Binding the edge of a dehydratase sheet

The target was hydroxymyristoyl-ACP dehydratase from Saprospiraceae, an enzyme of fatty acid synthesis.

Target sequence: MLKDDFFFITHFLQKESNILLFEIKLNKDHEIFDGHFPDFPIVPGVFTLQMIKELTEYHLNLSMNVISINKLKFLTPINPNEHINLQVEINYTFSESEVYINTASIFSGQITFFKLNKAVYKY

Its site combined strand residues Val66 and Ser68 through Phe74, helical residues Gly45, Val46 and Leu49, and loops bearing His36, Ile42 through Pro44, Leu75 and Pro77. A 66-residue minibinder laid its first strand alongside the target's strand and rested its second helix beside them.

Starting binder sequence: MNEILEIEDSNGGILEIIFFEDGSFKIEITPNAKEALAEFASEVEEGKLSKEETIEKLLDYLPDIQ

Co-folded model of the target and the binder:
Amino acid sequence: MLKDDFFFITHFLQKESNILLFEIKLNKDHEIFDGHFPDFPIVPGVFTLQMIKELTEYHLNLSMNVISINKLKFLTPINPNEHINLQVEINYTFSESEVYINTASIFSGQITFFKLNKAVYKY
Amino acid sequence: MNEILEIEDSNGGILEIIFFEDGSFKIEITPNAKEALAEFASEVEEGKLSKEETIEKLLDYLPDIQ
């Protein structure tokens, strides 16, 4: 849904067997920013969680739905006029029917925008 | 066993919800939490939402939580 519309993958590196590093570019002209917010575009918080979900689904070639979240941290709002290229790191494991995101973060250089801890998805 | 949902907003406000096995919950929120986080907490408390219902409701509130 967001992939190839709101954001585009520009680089991928599997740092370890279960640690993924994506580089993405935001679509700063996306229609969501017309209402969120004029003159001060901010990525909606739901989009940060959705991007992590979609990147994990893409890597695993599956579809999954969230069933549990332990911790969400919205540390710094993302303004695409200031930060259009982002890094997303995902530490995950999986079982027969579940994907576990142990940690995930969205950042740019030394700035961390969002962190997710211990989310469970069912596929 | 108890399950925990914790959300920190960009003002450093923290919402913590502990879901007990008997279906009850405990909600704590810091005074510096932004309005969107406080509204979400109120919805969970007033609606007496289960953890599953809380996660579904969270997805509806995430556009406003930052």

All structures and outcomes here were computed, so effects on binding are plausible estimates rather than measurements. Every swap was made in the binder, on the best design so far.

1. The call for Phe25 to Leu was that predicted binding went up. Neither side chain, on the binder's third strand, touched the target steadily. Elsewhere, binder Gln66 gained packing against target Phe74, while binder Ile4 lost a backbone hydrogen bond to target Asn70. The benefit was presumably indirect, perhaps through the binder's own packing. Leu25 was carried forward.

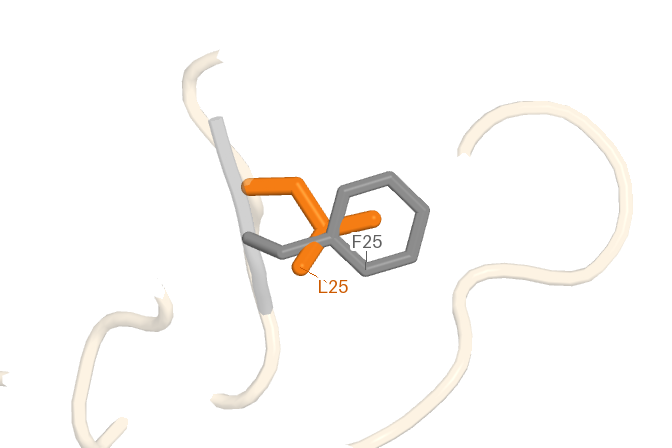
Phe25 to Leu, with no target residue near enough to draw; close-ups show old side chains in gray, new ones in orange and target residues in blue. In every panel, a dashed line is a polar contact in that particular model; some don't hold up in repeat predictions, and the text doesn't count them.

2. With Glu8 to Leu and Ile55 to Val, the modelled interaction was severely undermined. Glu8, on the first strand, had paired its backbone with target Leu72 and Phe74 and lain against Lys73. Ile55, on the second helix, had touched target Val66 and Ile69. The candidate could not be placed reliably. Losing an acid beside lysine or shortening a hydrophobic contact could each have been responsible.

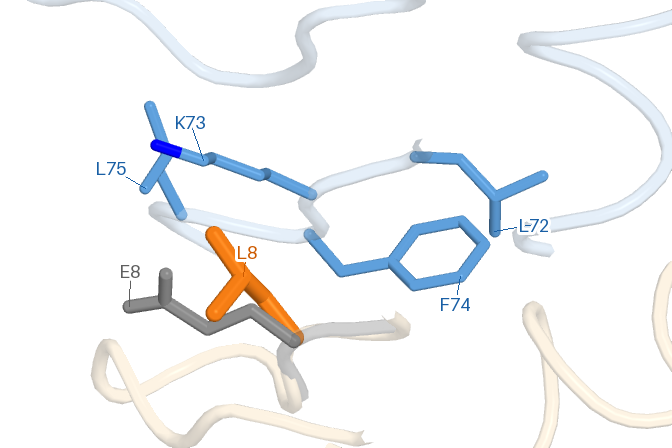
Glu8 to Leu, overlaid on the earlier design's pose, with target Leu72, Lys73, Phe74 and Leu75.

3. Given Leu62 to Ile, predicted binding stayed level. From the second helix, leucine had reached target Val46, Leu49 and Phe74, whereas isoleucine met Gly45 and Val46. This patch apparently accepted either branching pattern in an aliphatic side chain. Leu62 was retained.

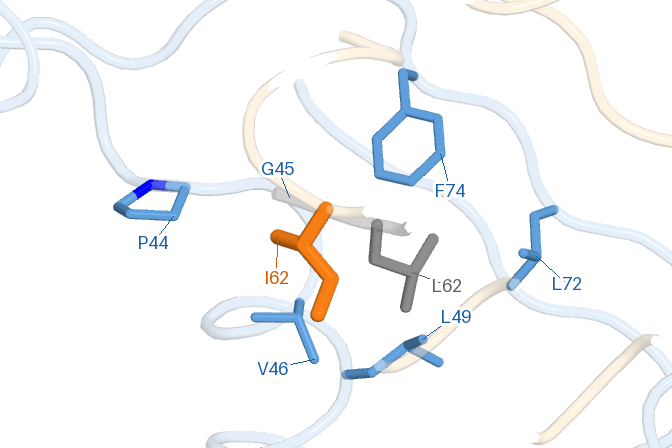
Leu62 to Ile among target Pro44, Gly45, Val46, Leu49, Leu72 and Phe74.

4. When Glu6 to Leu was assessed, the candidate fell far below the best design so far in predicted binding. Glu6, on the first strand, had made backbone hydrogen bonds with target Asn70 and Leu72 and formed a salt bridge while lying against Lys71. The leucine version had no dependable binding arrangement. Leucine can make the same backbone bonds, so the missing charge was the likelier cause.

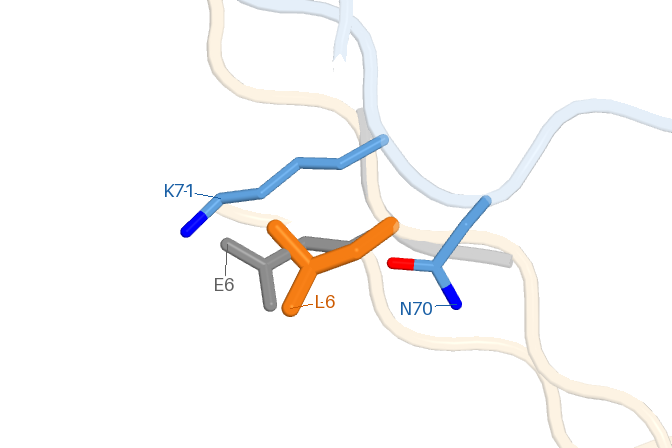
Glu6 to Leu beside target Asn70 and Lys71.

5. Once Ile7 to Ser and Gln66 to Leu were made, the binder was expected to grip far more loosely. Ile7, on the first strand, had covered target Leu72 and Phe74. The terminal Gln66 had touched target Pro44 and Phe74 and hydrogen-bonded to the backbone of Val43 and Gly45. Serine offers little hydrophobic surface and leucine has no amide, so either swap might explain why no convincing complex emerged.

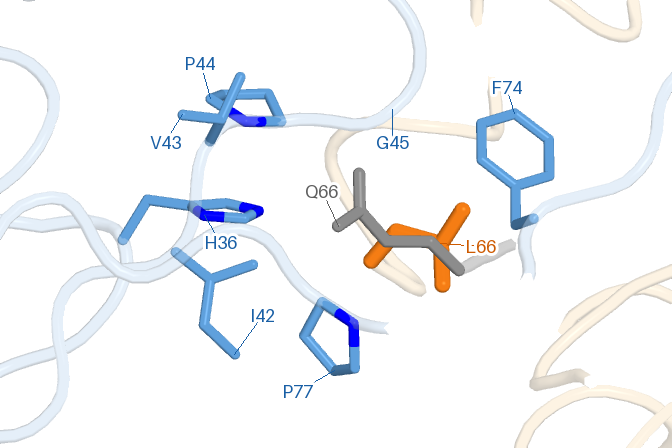
Gln66 to Leu with target His36, Ile42, Val43, Pro44, Gly45, Phe74 and Pro77.

6. Against the best design so far, Lys51 to Leu likely lost on binding, by a wide predicted margin. From the second helix, the lysine had hydrogen-bonded to target Ser68, Asn70 and the backbone of Ile69. Leucine merely rested on Ser68, and binder Pro63 also lost contact with target Val46. This polar stretch appeared to need a hydrogen-bond donor.

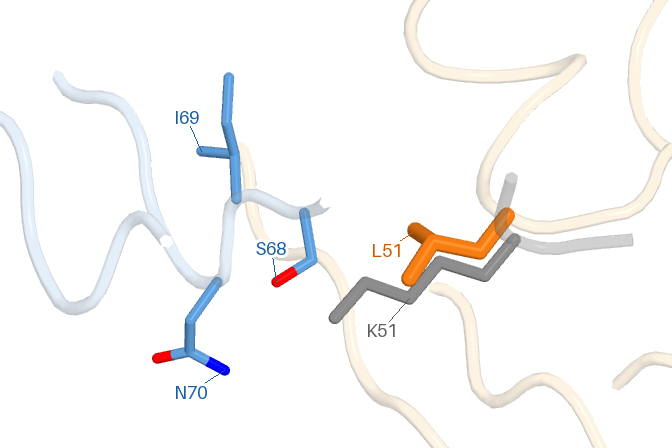
Lys51 to Leu beside target Ser68, Ile69 and Asn70.

7. For Leu5 to Glu, the call was that predicted binding went sharply down. Leu5, on the first strand, had lain against target Ile69, and with glutamate the binder's position became uncertain. Burying a carboxylate against hydrocarbon costs it its water without supplying a partner, which probably explained the loss.

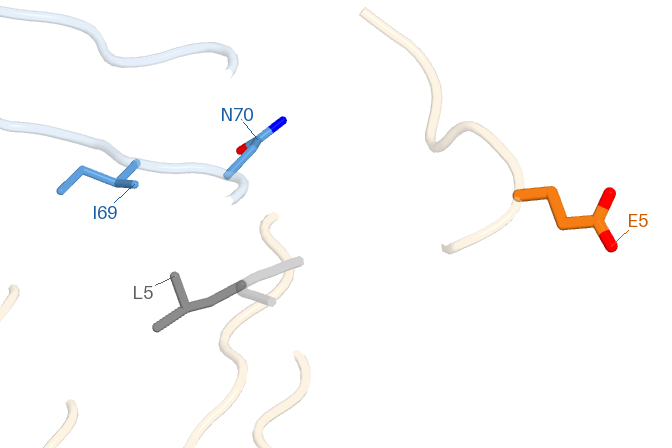
Leu5 to Glu, overlaid on the earlier design's pose, with target Ile69 and Asn70.

8. Owing to Leu5 to Tyr and Lys51 to Ser, the computed interaction was greatly weakened. No trustworthy arrangement replaced Leu5's contact with target Ile69 or Lys51's bonds to Ser68, Ile69 and Asn70. Serine was probably too short to stand in for lysine. Since losing that lysine had already been costly alone, the candidate said little about tyrosine.

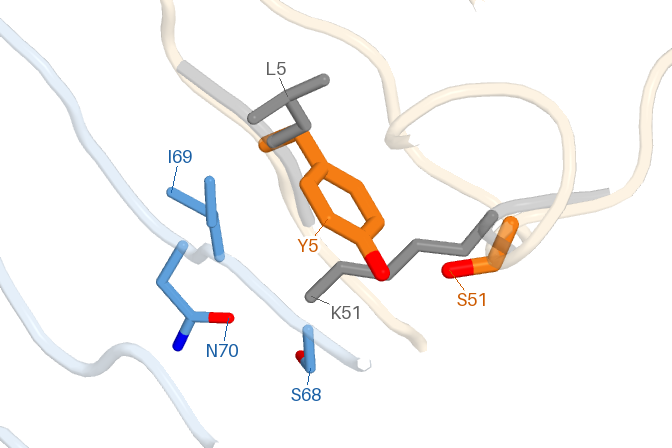
Leu5 to Tyr and Lys51 to Ser, overlaid on the earlier design's pose, with target Ser68, Ile69 and Asn70.

9. Given Ile7 to Leu, predicted binding dropped steeply. Isoleucine had touched both Leu72 and Phe74 of the target, but leucine reached only Leu72. The two are isomers, so shape rather than size seemed to matter. Isoleucine's branch near the backbone also favors a strand conformation, which may have helped.

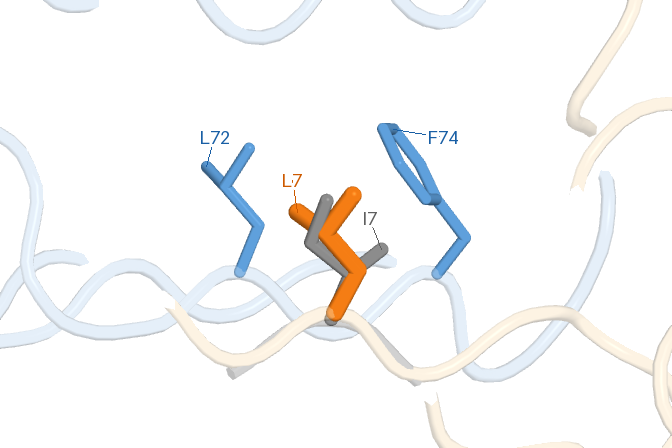
Ile7 to Leu against target Leu72 and Phe74.

10. Assessed together, Glu6 to Arg and Leu58 to Ile left the candidate far behind the best design so far in the prediction. Glu6 had formed the salt bridge to target Lys71, while Leu58, on the second helix, had only grazed Leu72. The new complex was poorly defined. Repulsion between arginine and lysine would fit the earlier loss at position 6, although Ile58 might have contributed.

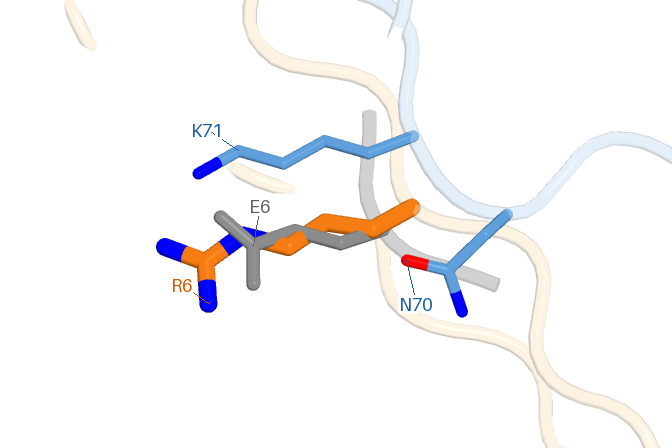
Glu6 to Arg beside target Asn70 and Lys71.

11. Once Leu59 to Phe was made, the binder was expected to grip more tightly than the best design so far. From the second helix, leucine had only brushed target Val46, Leu49 and Val66, whereas phenylalanine sat firmly against them. The ring seemed to fill spare room in this hydrophobic patch. Binder Ile4 also gained packing on target Asn70, while binder Pro63 lost its contact with Val46. Phe59 was carried forward.

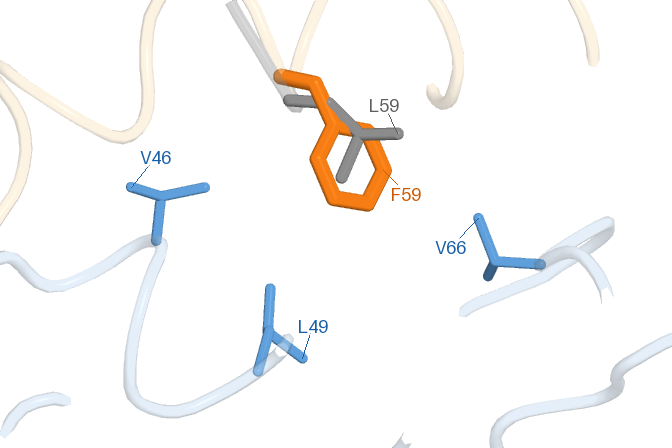
Leu59 to Phe against target Val46, Leu49 and Val66.

12. Against the best design so far, Ser10 to Val with Lys51 to Arg likely lost on predicted binding. In the loop after the first strand, valine preserved serine's backbone pairing with target Phe74 and its contact with Pro77. Arginine lost lysine's hydrogen bonds and only skimmed target Ile67 and Ser68. Binder Ile4 traded packing on target Asn70 for a backbone bond. Arg51 was the likelier cause, suggesting that positive charge alone was insufficient, but it was not tested separately.

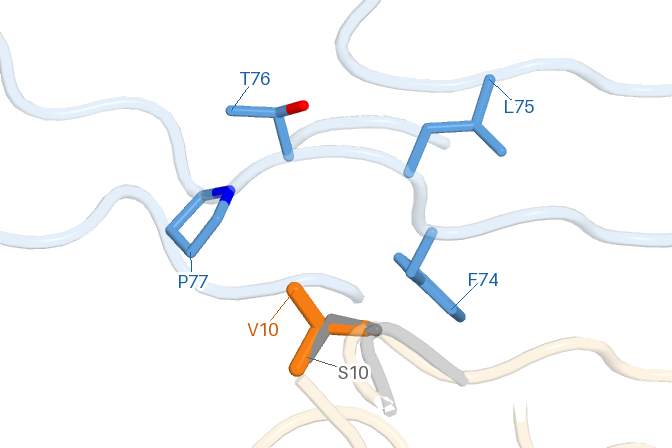
Ser10 to Val with target Phe74, Leu75, Thr76 and Pro77.

13. The call for Ile55 to Tyr with Leu58 to Ile was that predicted binding went far down. Ile55 had touched target Ile69; tyrosine spread across Ile67, Ser68 and Ile69 and hydrogen-bonded to the Ile69 backbone. Ile58 made only glancing contacts. Binder Asp64 and Gln66 gained contacts with target His36 and Pro77, respectively, but binder Lys51 lost its bonds to Ser68 and Ile69. Tyrosine may have displaced the lysine, though the two swaps could not be separated.

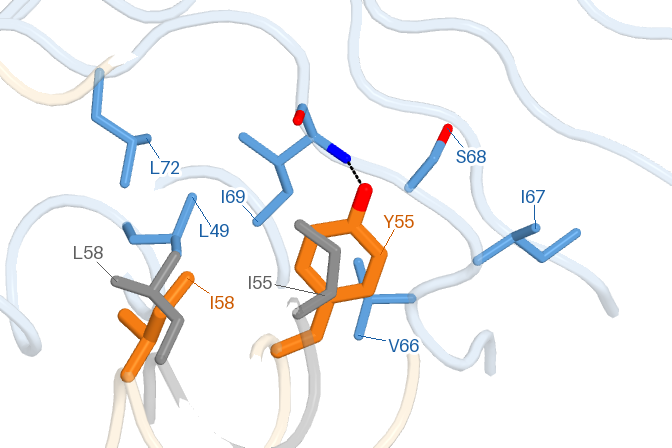
Ile55 to Tyr and Leu58 to Ile with target Leu49, Val66, Ile67, Ser68, Ile69 and Leu72.

14. Due to Ile7 to Leu, now made alongside Phe59, the modelled interaction was undermined. Leucine again kept target Leu72 and lost Phe74. The penalty was clear, though smaller than before, and the repetition supported a preference for isoleucine's shape.

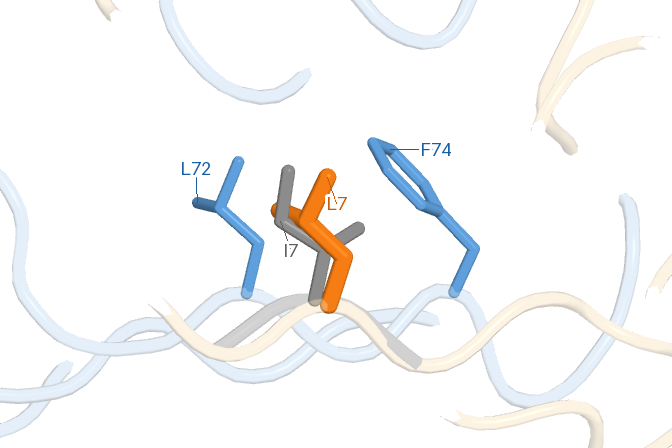
Ile7 to Leu beside target Leu72 and Phe74.

15. Given Leu5 to Phe and Gly47 to Lys, predicted binding rose. Phenylalanine kept leucine's contact with target Ile69 and extended to Leu72. Position 47, on the first helix, had no lasting target contact with either residue. Binder Ile4 lost its packing on target Asn70, and binder Lys51 its bond to the Ile69 backbone. Broader hydrophobic cover was a plausible explanation, but replacing glycine might also have steadied the helix. Both swaps were carried forward.

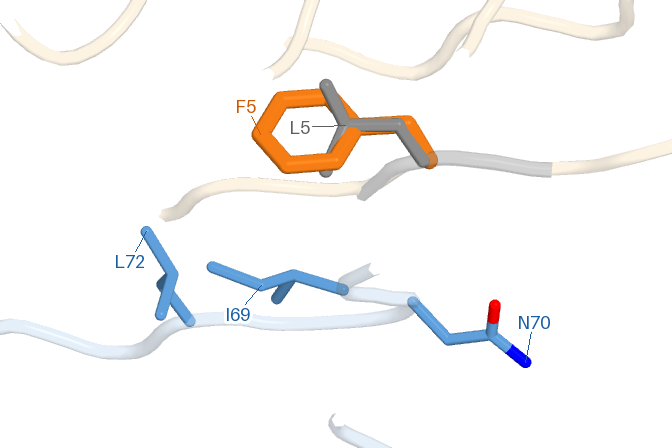
Leu5 to Phe with target Ile69, Asn70 and Leu72.

16. When Phe20 to Lys was assessed, the candidate performed like the best design so far in the prediction. Neither residue, on the second strand, engaged the target consistently, which probably explained the tolerance. Binder Gln66 lost its bond to the backbone of target Val43 at no evident cost. Phe20 was retained.

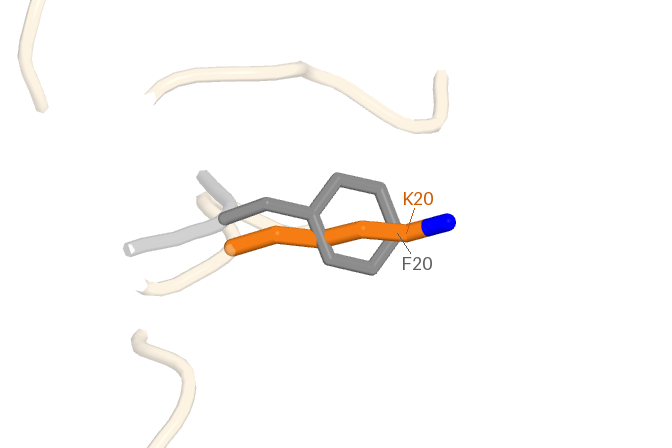
Phe20 to Lys, with no target residue near enough to draw.

17. Once Gln66 to Asn was made, the binder was expected to grip about as tightly as before. Glutamine had touched target Ile42, Pro44, Gly45 and Phe74 and bonded to the Val43 backbone. Asparagine gave up Ile42 and Pro44 but bonded to the backbone of both Val43 and Gly45. Either amide appeared to suit this spot, and Gln66 stayed.

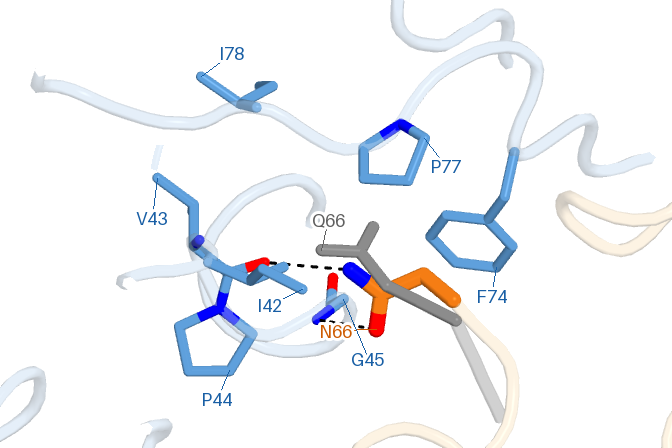
Gln66 to Asn with target Ile42, Val43, Pro44, Gly45, Phe74, Pro77 and Ile78.

The overall best was candidate 15, carrying Leu5 to Phe, Phe25 to Leu, Gly47 to Lys and Leu59 to Phe. It was predicted to bind far better than the starting design, with a confidently modelled interface.

Final binder sequence: MNEIFEIEDSNGGILEIIFFEDGSLKIEITPNAKEALAEFASEVEEKKLSKEETIEKLFDYLPDIQ

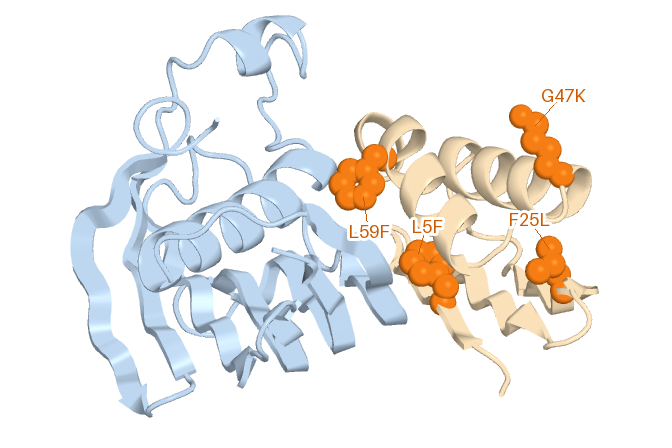
The final complex, with the target in pale blue, the binder in pale orange and the side chains that differ from the start as orange spheres.

The predictions favored a binder whose positions 6, 8 and 10 paired through their backbone with target Asn70, Leu72 and Phe74. On the hydrophobic side of that strand, they favored Ile7 over target Leu72 and Phe74, and a nonpolar residue at 5 over Ile69, with phenylalanine in the best design. On the other side, they favored Glu6 facing target Lys71. Glu8 beside Lys73 was also kept, on less direct evidence.

From the binder's helix, the predictions favored Phe59 against target Val46, Leu49 and Val66, and Lys51 donating hydrogen bonds to Ser68 and Asn70. Ile55 stayed against target Ile69, leucine or isoleucine served at 62, and either amide served at 66. The changes to avoid were an acid at 5, loss of the acid at 6, leucine at 7, and anything that cost Lys51 its hold on Ser68.